# Tuning a nanobody against an NtrC family response regulator

The target is a DNA-binding NtrC family response regulator from Paenibacillus.

Target sequence, possibly one domain of the protein: MNAKRTMLVIDDQHGIRMLMHKTFTEMGFNVLLAENGRKGITLFTEASPDIVLLDIKFPGGLDGIETLQELMTLNPRAKVIMMTSYEDHYEECMALGAVDYLEKPFDLEDLKERVERYSASGVQ

Starting nanobody, numbered sequentially rather than by an antibody scheme: EVQLVESGGGVVQPGRSLRLSCAASGFTLSDYIMHWVRQAPGKGLEWIGNIRFDGSTFYNPSLKSLVTISRDDSTNTLYLQMNSLRAEDTAIYYCARFRGGRIVPFFSRSGYYWGKGTLVTVSS

Nothing here is measured in a lab: every structure and every outcome is a computer prediction.

## The CDR2 and CDR3 loops

The starting nanobody is the first parent, the design a variant has to beat. Its Gly101, in CDR3, only grazes the target's Thr73. Would ordering G101I give me a better binder than I have now?

No, the prediction is a worse binder, with no reliable placement on the target. Glycine allows backbone shapes that a branched residue like isoleucine resists, so the loop may need that freedom.

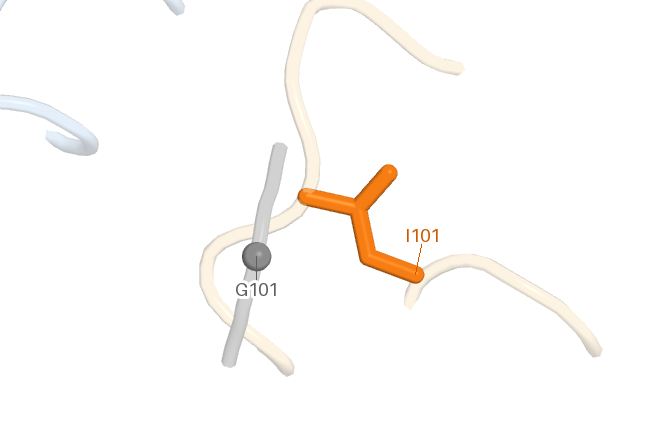
G101I, with no target residue near enough to draw; close-ups show the old side chain in gray, the new one in orange and target residues in blue. In every panel, a dashed line is a polar contact in that particular model; the description keeps to bonds found in a majority of the models.

Phe58, in CDR2, rests against the target's Met94 and Val99, while the binder's Gly101 sits at the fringe of the interface. How does F58V+G101N come out: better, worse or equivalent?

It is predicted to be worse, and its position is too uncertain to read contacts from. Valine may be too short to cover the hydrophobic patch under the ring, though losing the glycine could also be responsible.

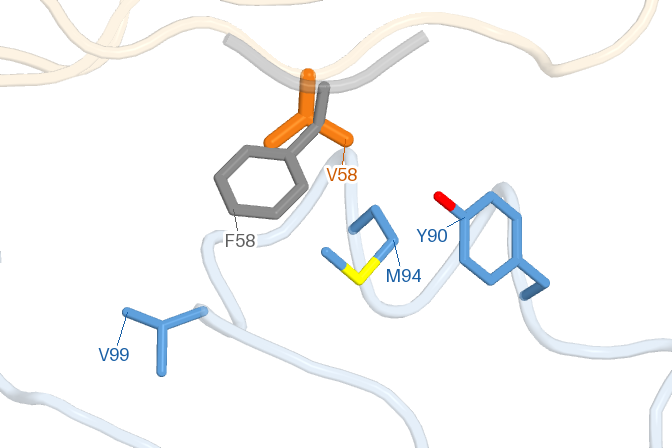
F58V beside the target's Tyr90, Met94 and Val99.

Another CDR2 ring, Phe53, lies against the target's Arg77. Does F53L weaken the interaction?

Yes, the modelled interaction weakens, and no dependable bound arrangement emerges. An aromatic face can pair favorably with arginine's flat, positively charged end, and leucine probably cannot replace that with hydrophobic bulk alone.

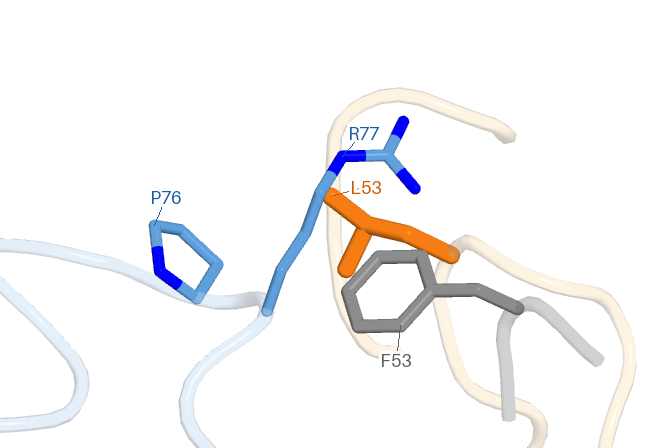
F53L with the target's Pro76 and Arg77.

F58Y+G101N adds a hydroxyl to the binder ring that covers target Met94 and Val99, and replaces the glycine near target Thr73. Does this variant enhance binding?

No, it reduces predicted binding and leaves the complex uncertain. Keeping a ring at position 58 is not enough to make G101N acceptable. That casts suspicion on the asparagine, although neither mutation is tested alone.

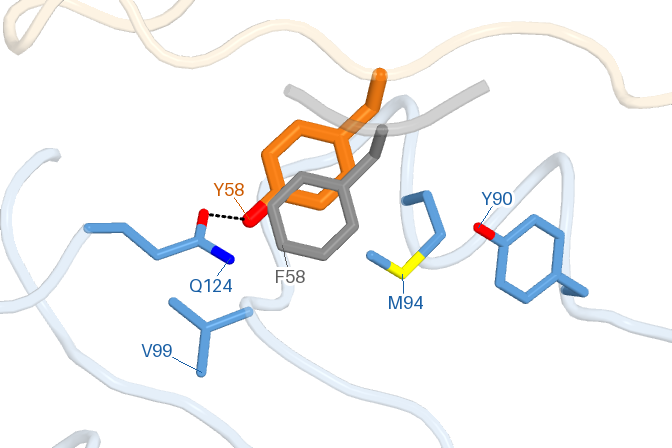
F58Y among the target's Tyr90, Met94, Val99 and Gln124.

G101L puts leucine in place of the CDR3 glycine that skims target Thr73. Would ordering it get me a better binder?

No, it is expected to be a worse one, with no clear way of sitting on the target. Isoleucine, asparagine and leucine at binder position 101 have all appeared in poorer variants, which suggests a need for glycine's small size or flexibility.

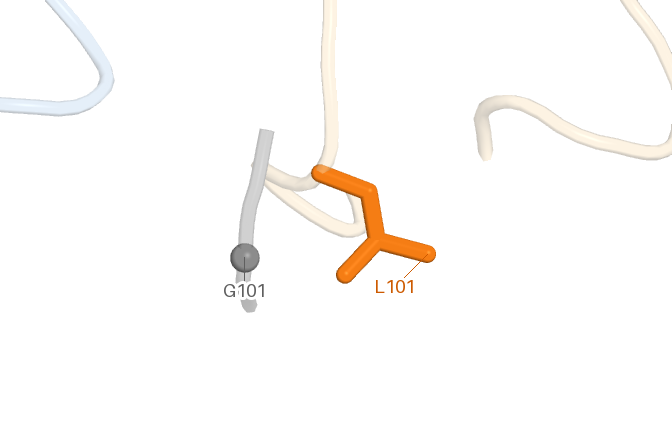
G101L, with no target residue close enough to show.

Arg52, in CDR2, hydrogen bonds to the target backbone at Met94, Gly97 and Ala98 and leans on Val99. Ile103, in CDR3, contacts the target's Gln69, Met72 and Thr73, with a backbone hydrogen bond to that threonine. Is R52K+I103L better, worse or equivalent?

The computed outcome is worse, and the new contacts cannot be trusted. Lysine keeps the charge but lacks arginine's broad array of hydrogen bond donors, a plausible cost here. The reshaped side chain at binder position 103 may also contribute.

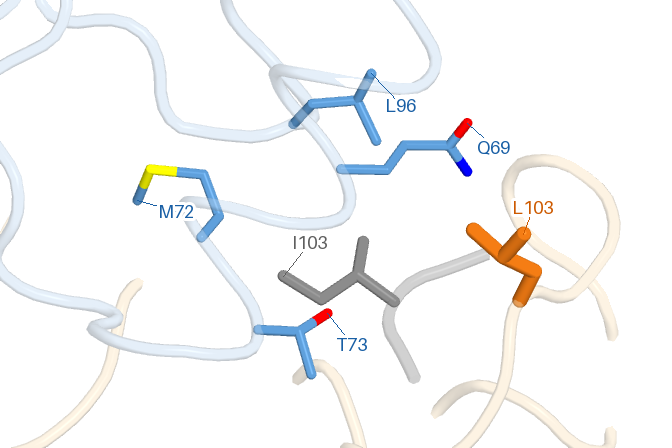
I103L, with the variant laid onto the parent's pose, near the target's Gln69, Met72, Thr73 and Leu96.

Arg102, in CDR3, makes only glancing contact with target Thr73. Does reversing its charge with R102E weaken the interaction?

Yes, the predicted interaction is weaker, with no convincing bound position. The target's Glu66 and Glu70 are nearby, so another negative charge may be repelled.

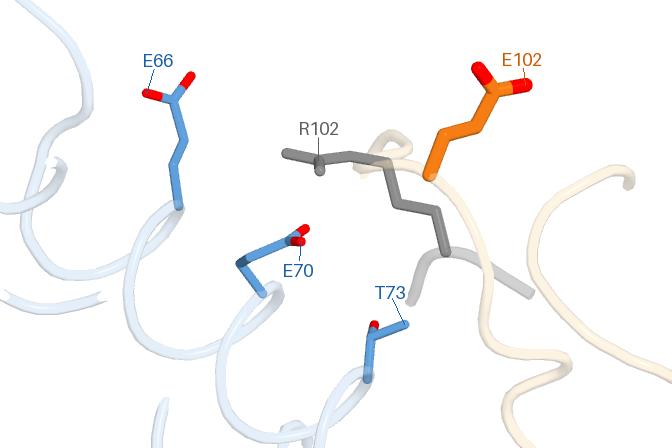
R102E near the target's Glu66, Glu70 and Thr73.

Tyr59, in CDR2, just brushes the target's Tyr90. Does the Y59W variant enhance binding?

No, modelled binding falls, and the nanobody's placement becomes doubtful. So faint an original contact does not explain the loss, though a larger ring might disturb its neighbors in the binder.

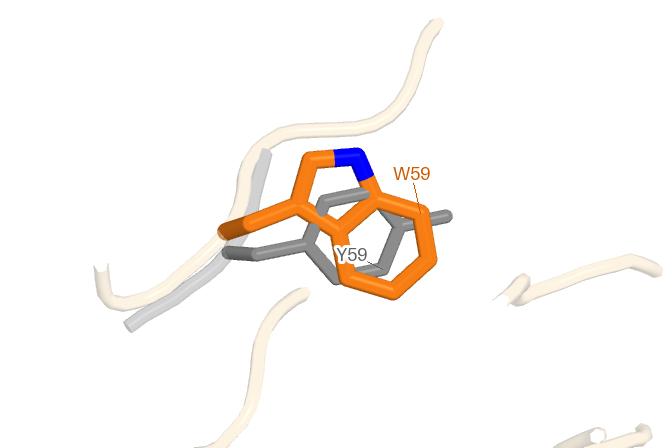
Y59W, with no target residue within drawing range.

F53Y+F58R changes the binder's ring on target Arg77 together with its ring on target Met94 and Val99. Would I get a better binder by ordering this pair?

No, it is predicted to be worse, and it yields no trustworthy complex. A charged arginine seems a poor match for a hydrophobic patch, but its effect cannot be separated from that of the new tyrosine.

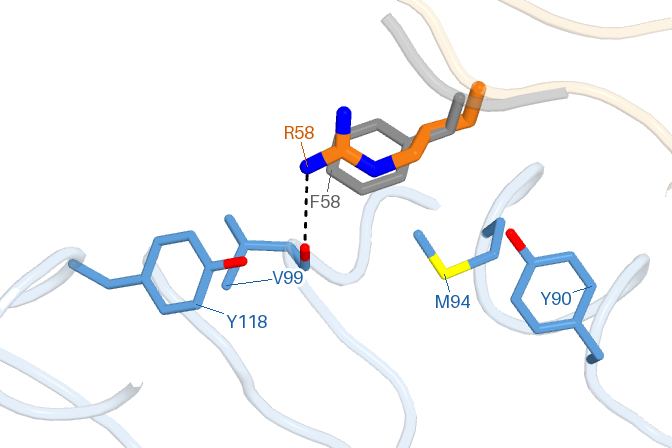
F58R with the target's Tyr90, Met94, Val99 and Tyr118.

## Around the target's Ala95 and Gly97

In CDR3, Phe106 sits against target Ala95, and Arg102 lightly touches target Thr73. Where does R102I+F106L land: better, worse or equivalent?

It is a better binder by prediction, and it becomes the parent. Ile102 still only grazes target Thr73, while Leu106 reaches target Leu96 as well as Ala95. Elsewhere, the binder's Arg52 loses its hydrogen bond to the backbone of target Ala98. Leucine may fit this hydrophobic end of the helix better than a rigid ring does, but the gain belongs to the pair of mutations.

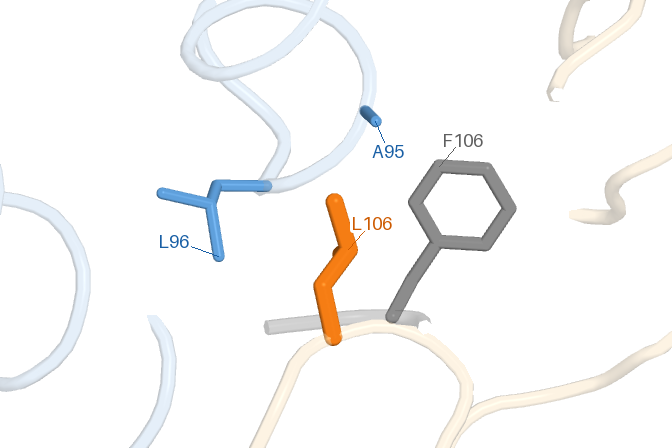
F106L against the target's Ala95 and Leu96.

In this new parent, Ile33 of CDR1 makes only marginal contact with the target's Met72, Pro76 and Gly97. Does I33M weaken the interaction?

No, the predicted interaction tightens greatly, and I33M is carried forward. Met33 settles against target Gly97. The binder's Arg52 also comes to rest on that glycine and gains hydrogen bonds to the target backbone at Met94 and Ala98, although the binder's Asp31 gives up its salt bridge with target Arg77.

Glycine has no side chain, so it leaves the target's backbone exposed. A long, flexible methionine can probably lie against that surface in a way that isoleucine cannot, and it may help seat Arg52 too.

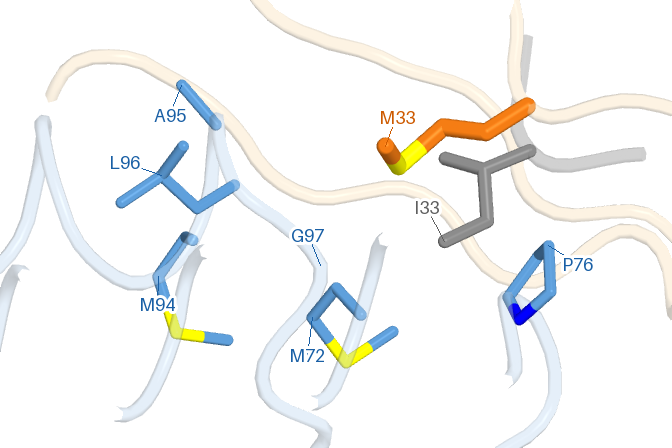
I33M with the target's Met72, Pro76 and the stretch from Met94 to Gly97.

## Where the loops meet the target's helices

Phe98, in CDR3, is only just in reach of target Thr73. Does the F98Q variant enhance binding?

No, predicted binding is about the same, so the parent keeps Phe98. Gln98 makes no lasting target contact, and the backbone hydrogen bond from binder Asp31 to target Arg77 disappears. Neither the ring nor that bond seems to contribute much in this setting.

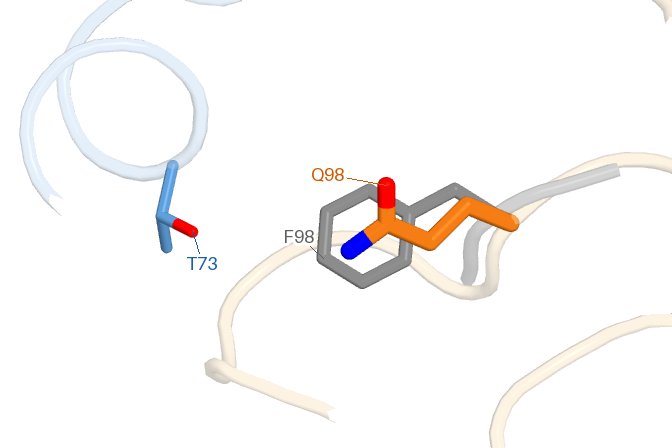
F98Q beside the target's Thr73.

Asn50, in CDR2, hydrogen bonds to the backbone of target Met94. Val104, in CDR3, uses its own backbone to bond with target Gln69. Would ordering N50L+V104N improve on the binder I have?

No, it is predicted to be far worse, with no credible placement on the target. Leucine's side chain cannot make asparagine's hydrogen bond, so it may leave a buried backbone group without a partner. V104N could also alter the shape of CDR3, and the pair does not reveal which matters more.

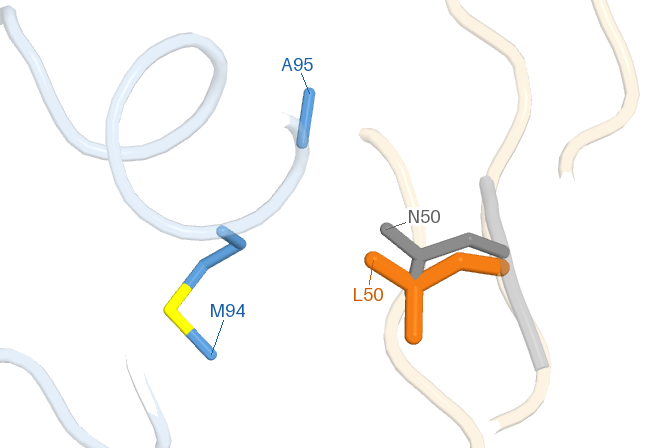
N50L next to the target's Met94 and Ala95.

The parent's Met33 lies against target Gly97. Is M33V better, worse or equivalent?

The computed result is far worse, and the bound arrangement is no longer well defined. Valine is short and, like isoleucine, branches right next to the backbone. Methionine outperforms both, which suggests that this position needs reach and flexibility as well as hydrophobicity.

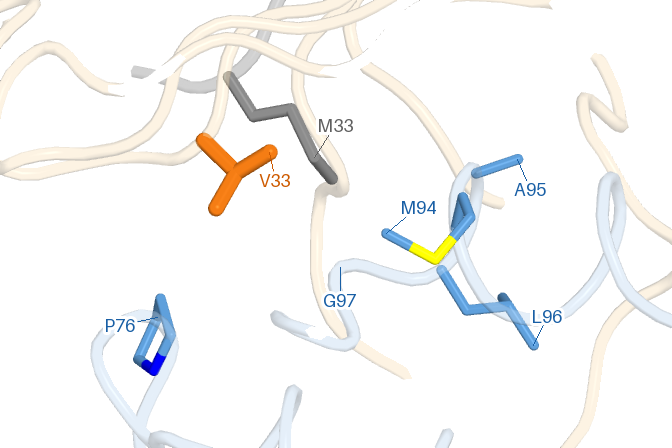
M33V with the target's Pro76, Met94, Ala95, Leu96 and Gly97.

Leu106, in CDR3, now contacts the target's Glu92, Ala95 and Leu96. Does L106I weaken the interaction?

No, the modelled interaction is essentially unaffected, and the parent keeps leucine. Ile106 still covers target Ala95 and Leu96 but no longer rests on Glu92. Covering the hydrophobic residues appears to be what counts, and either isomer can do it.

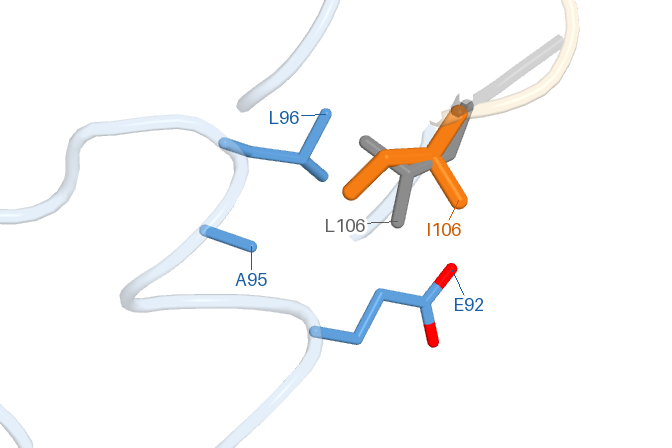
L106I alongside the target's Glu92, Ala95 and Leu96.

His35, in CDR1, also presses against target Ala95. Does the H35L variant enhance binding?

No, it reduces predicted binding, so histidine stays. Leu35 keeps the contact with target Ala95, but other contacts shift. The binder's Arg52 loses its bond to the backbone of target Met94 and its seat on Gly97, instead bonding to the backbone of target Ala78 and leaning on Val99. The backbone bond from binder Asp31 to target Arg77 goes too. Histidine's polar ring may therefore help organize the surrounding interface.

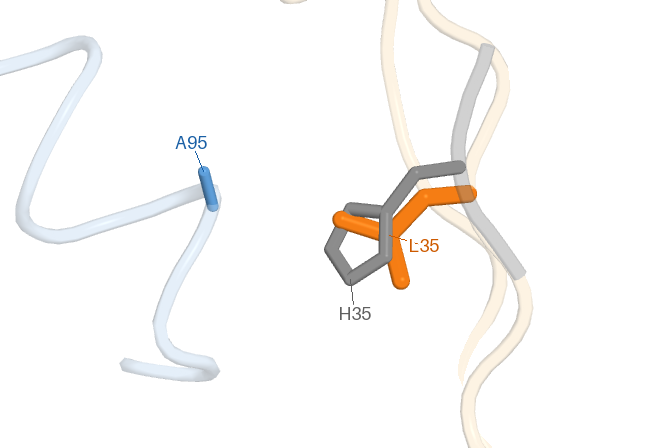
H35L facing the target's Ala95.

Ile103, in CDR3, lies along the target helix at Gln69, Glu70 and Thr73. Would ordering I103V give me a better binder?

Yes, it is predicted to be better, and it becomes the parent. Val103 touches the same target residues, so the contacts alone do not explain the gain. The smaller side chain may simply fit the helix surface more comfortably.

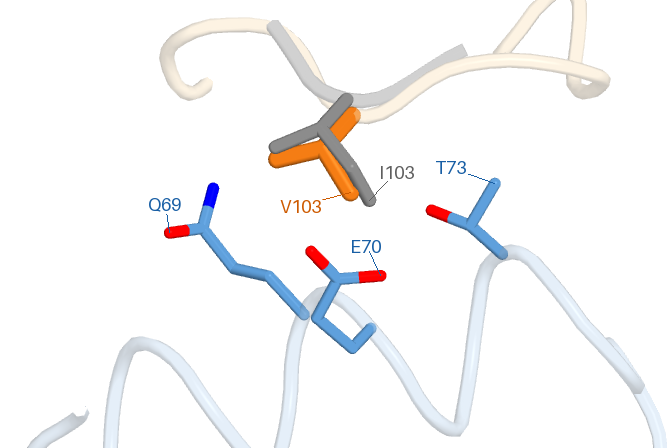
I103V against the target's Gln69, Glu70 and Thr73.

## The whole interface

The best design overall carries I33M+R102I+I103V+F106L. It is predicted to be a far better binder than the starting nanobody, and its interface is modelled with confidence.

Final sequence: EVQLVESGGGVVQPGRSLRLSCAASGFTLSDYMMHWVRQAPGKGLEWIGNIRFDGSTFYNPSLKSLVTISRDDSTNTLYLQMNSLRAEDTAIYYCARFRGGIVVPLFSRSGYYWGKGTLVTVSS

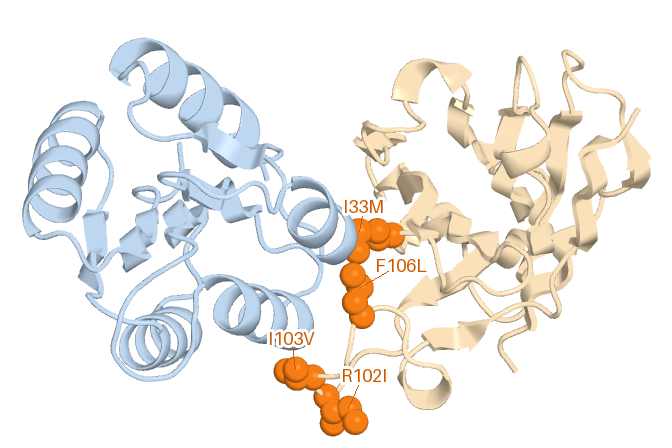
The final complex, with the target in pale blue, the binder in pale orange and the side chains that differ from the start as orange spheres.

The predictions favor a binder that grips the target from Met94 to Val99, where a helix gives way to a loop. The exposed backbone there suits hydrogen bond donors, supplied by the binder's Asn50 and Arg52, though each was only changed alongside another mutation. The clearest preference is for a long, flexible methionine at binder position 33, against target Gly97.

Around target Ala95, the favored binder has histidine at 35 and leucine or isoleucine at 106, with Trp47 and Phe107 adding to the packing. It keeps the aromatic Phe53 on target Arg77 and Phe58 on target Met94 and Val99. Its framework residues Asn60 and Pro61, never varied, meet target Glu91 and Tyr90. On the target helix from Gln69 to Thr73, the predictions favor a compact valine at binder position 103, next to the backbone hydrogen bond made by Val104.

In the binder, they argue against replacing Gly101, putting a negative charge at 102, enlarging Tyr59 to tryptophan, or shortening Met33 to valine. They also discourage trading the rings at 35 and 53 for leucine, since hydrophobic bulk alone does not appear to meet the target's needs there.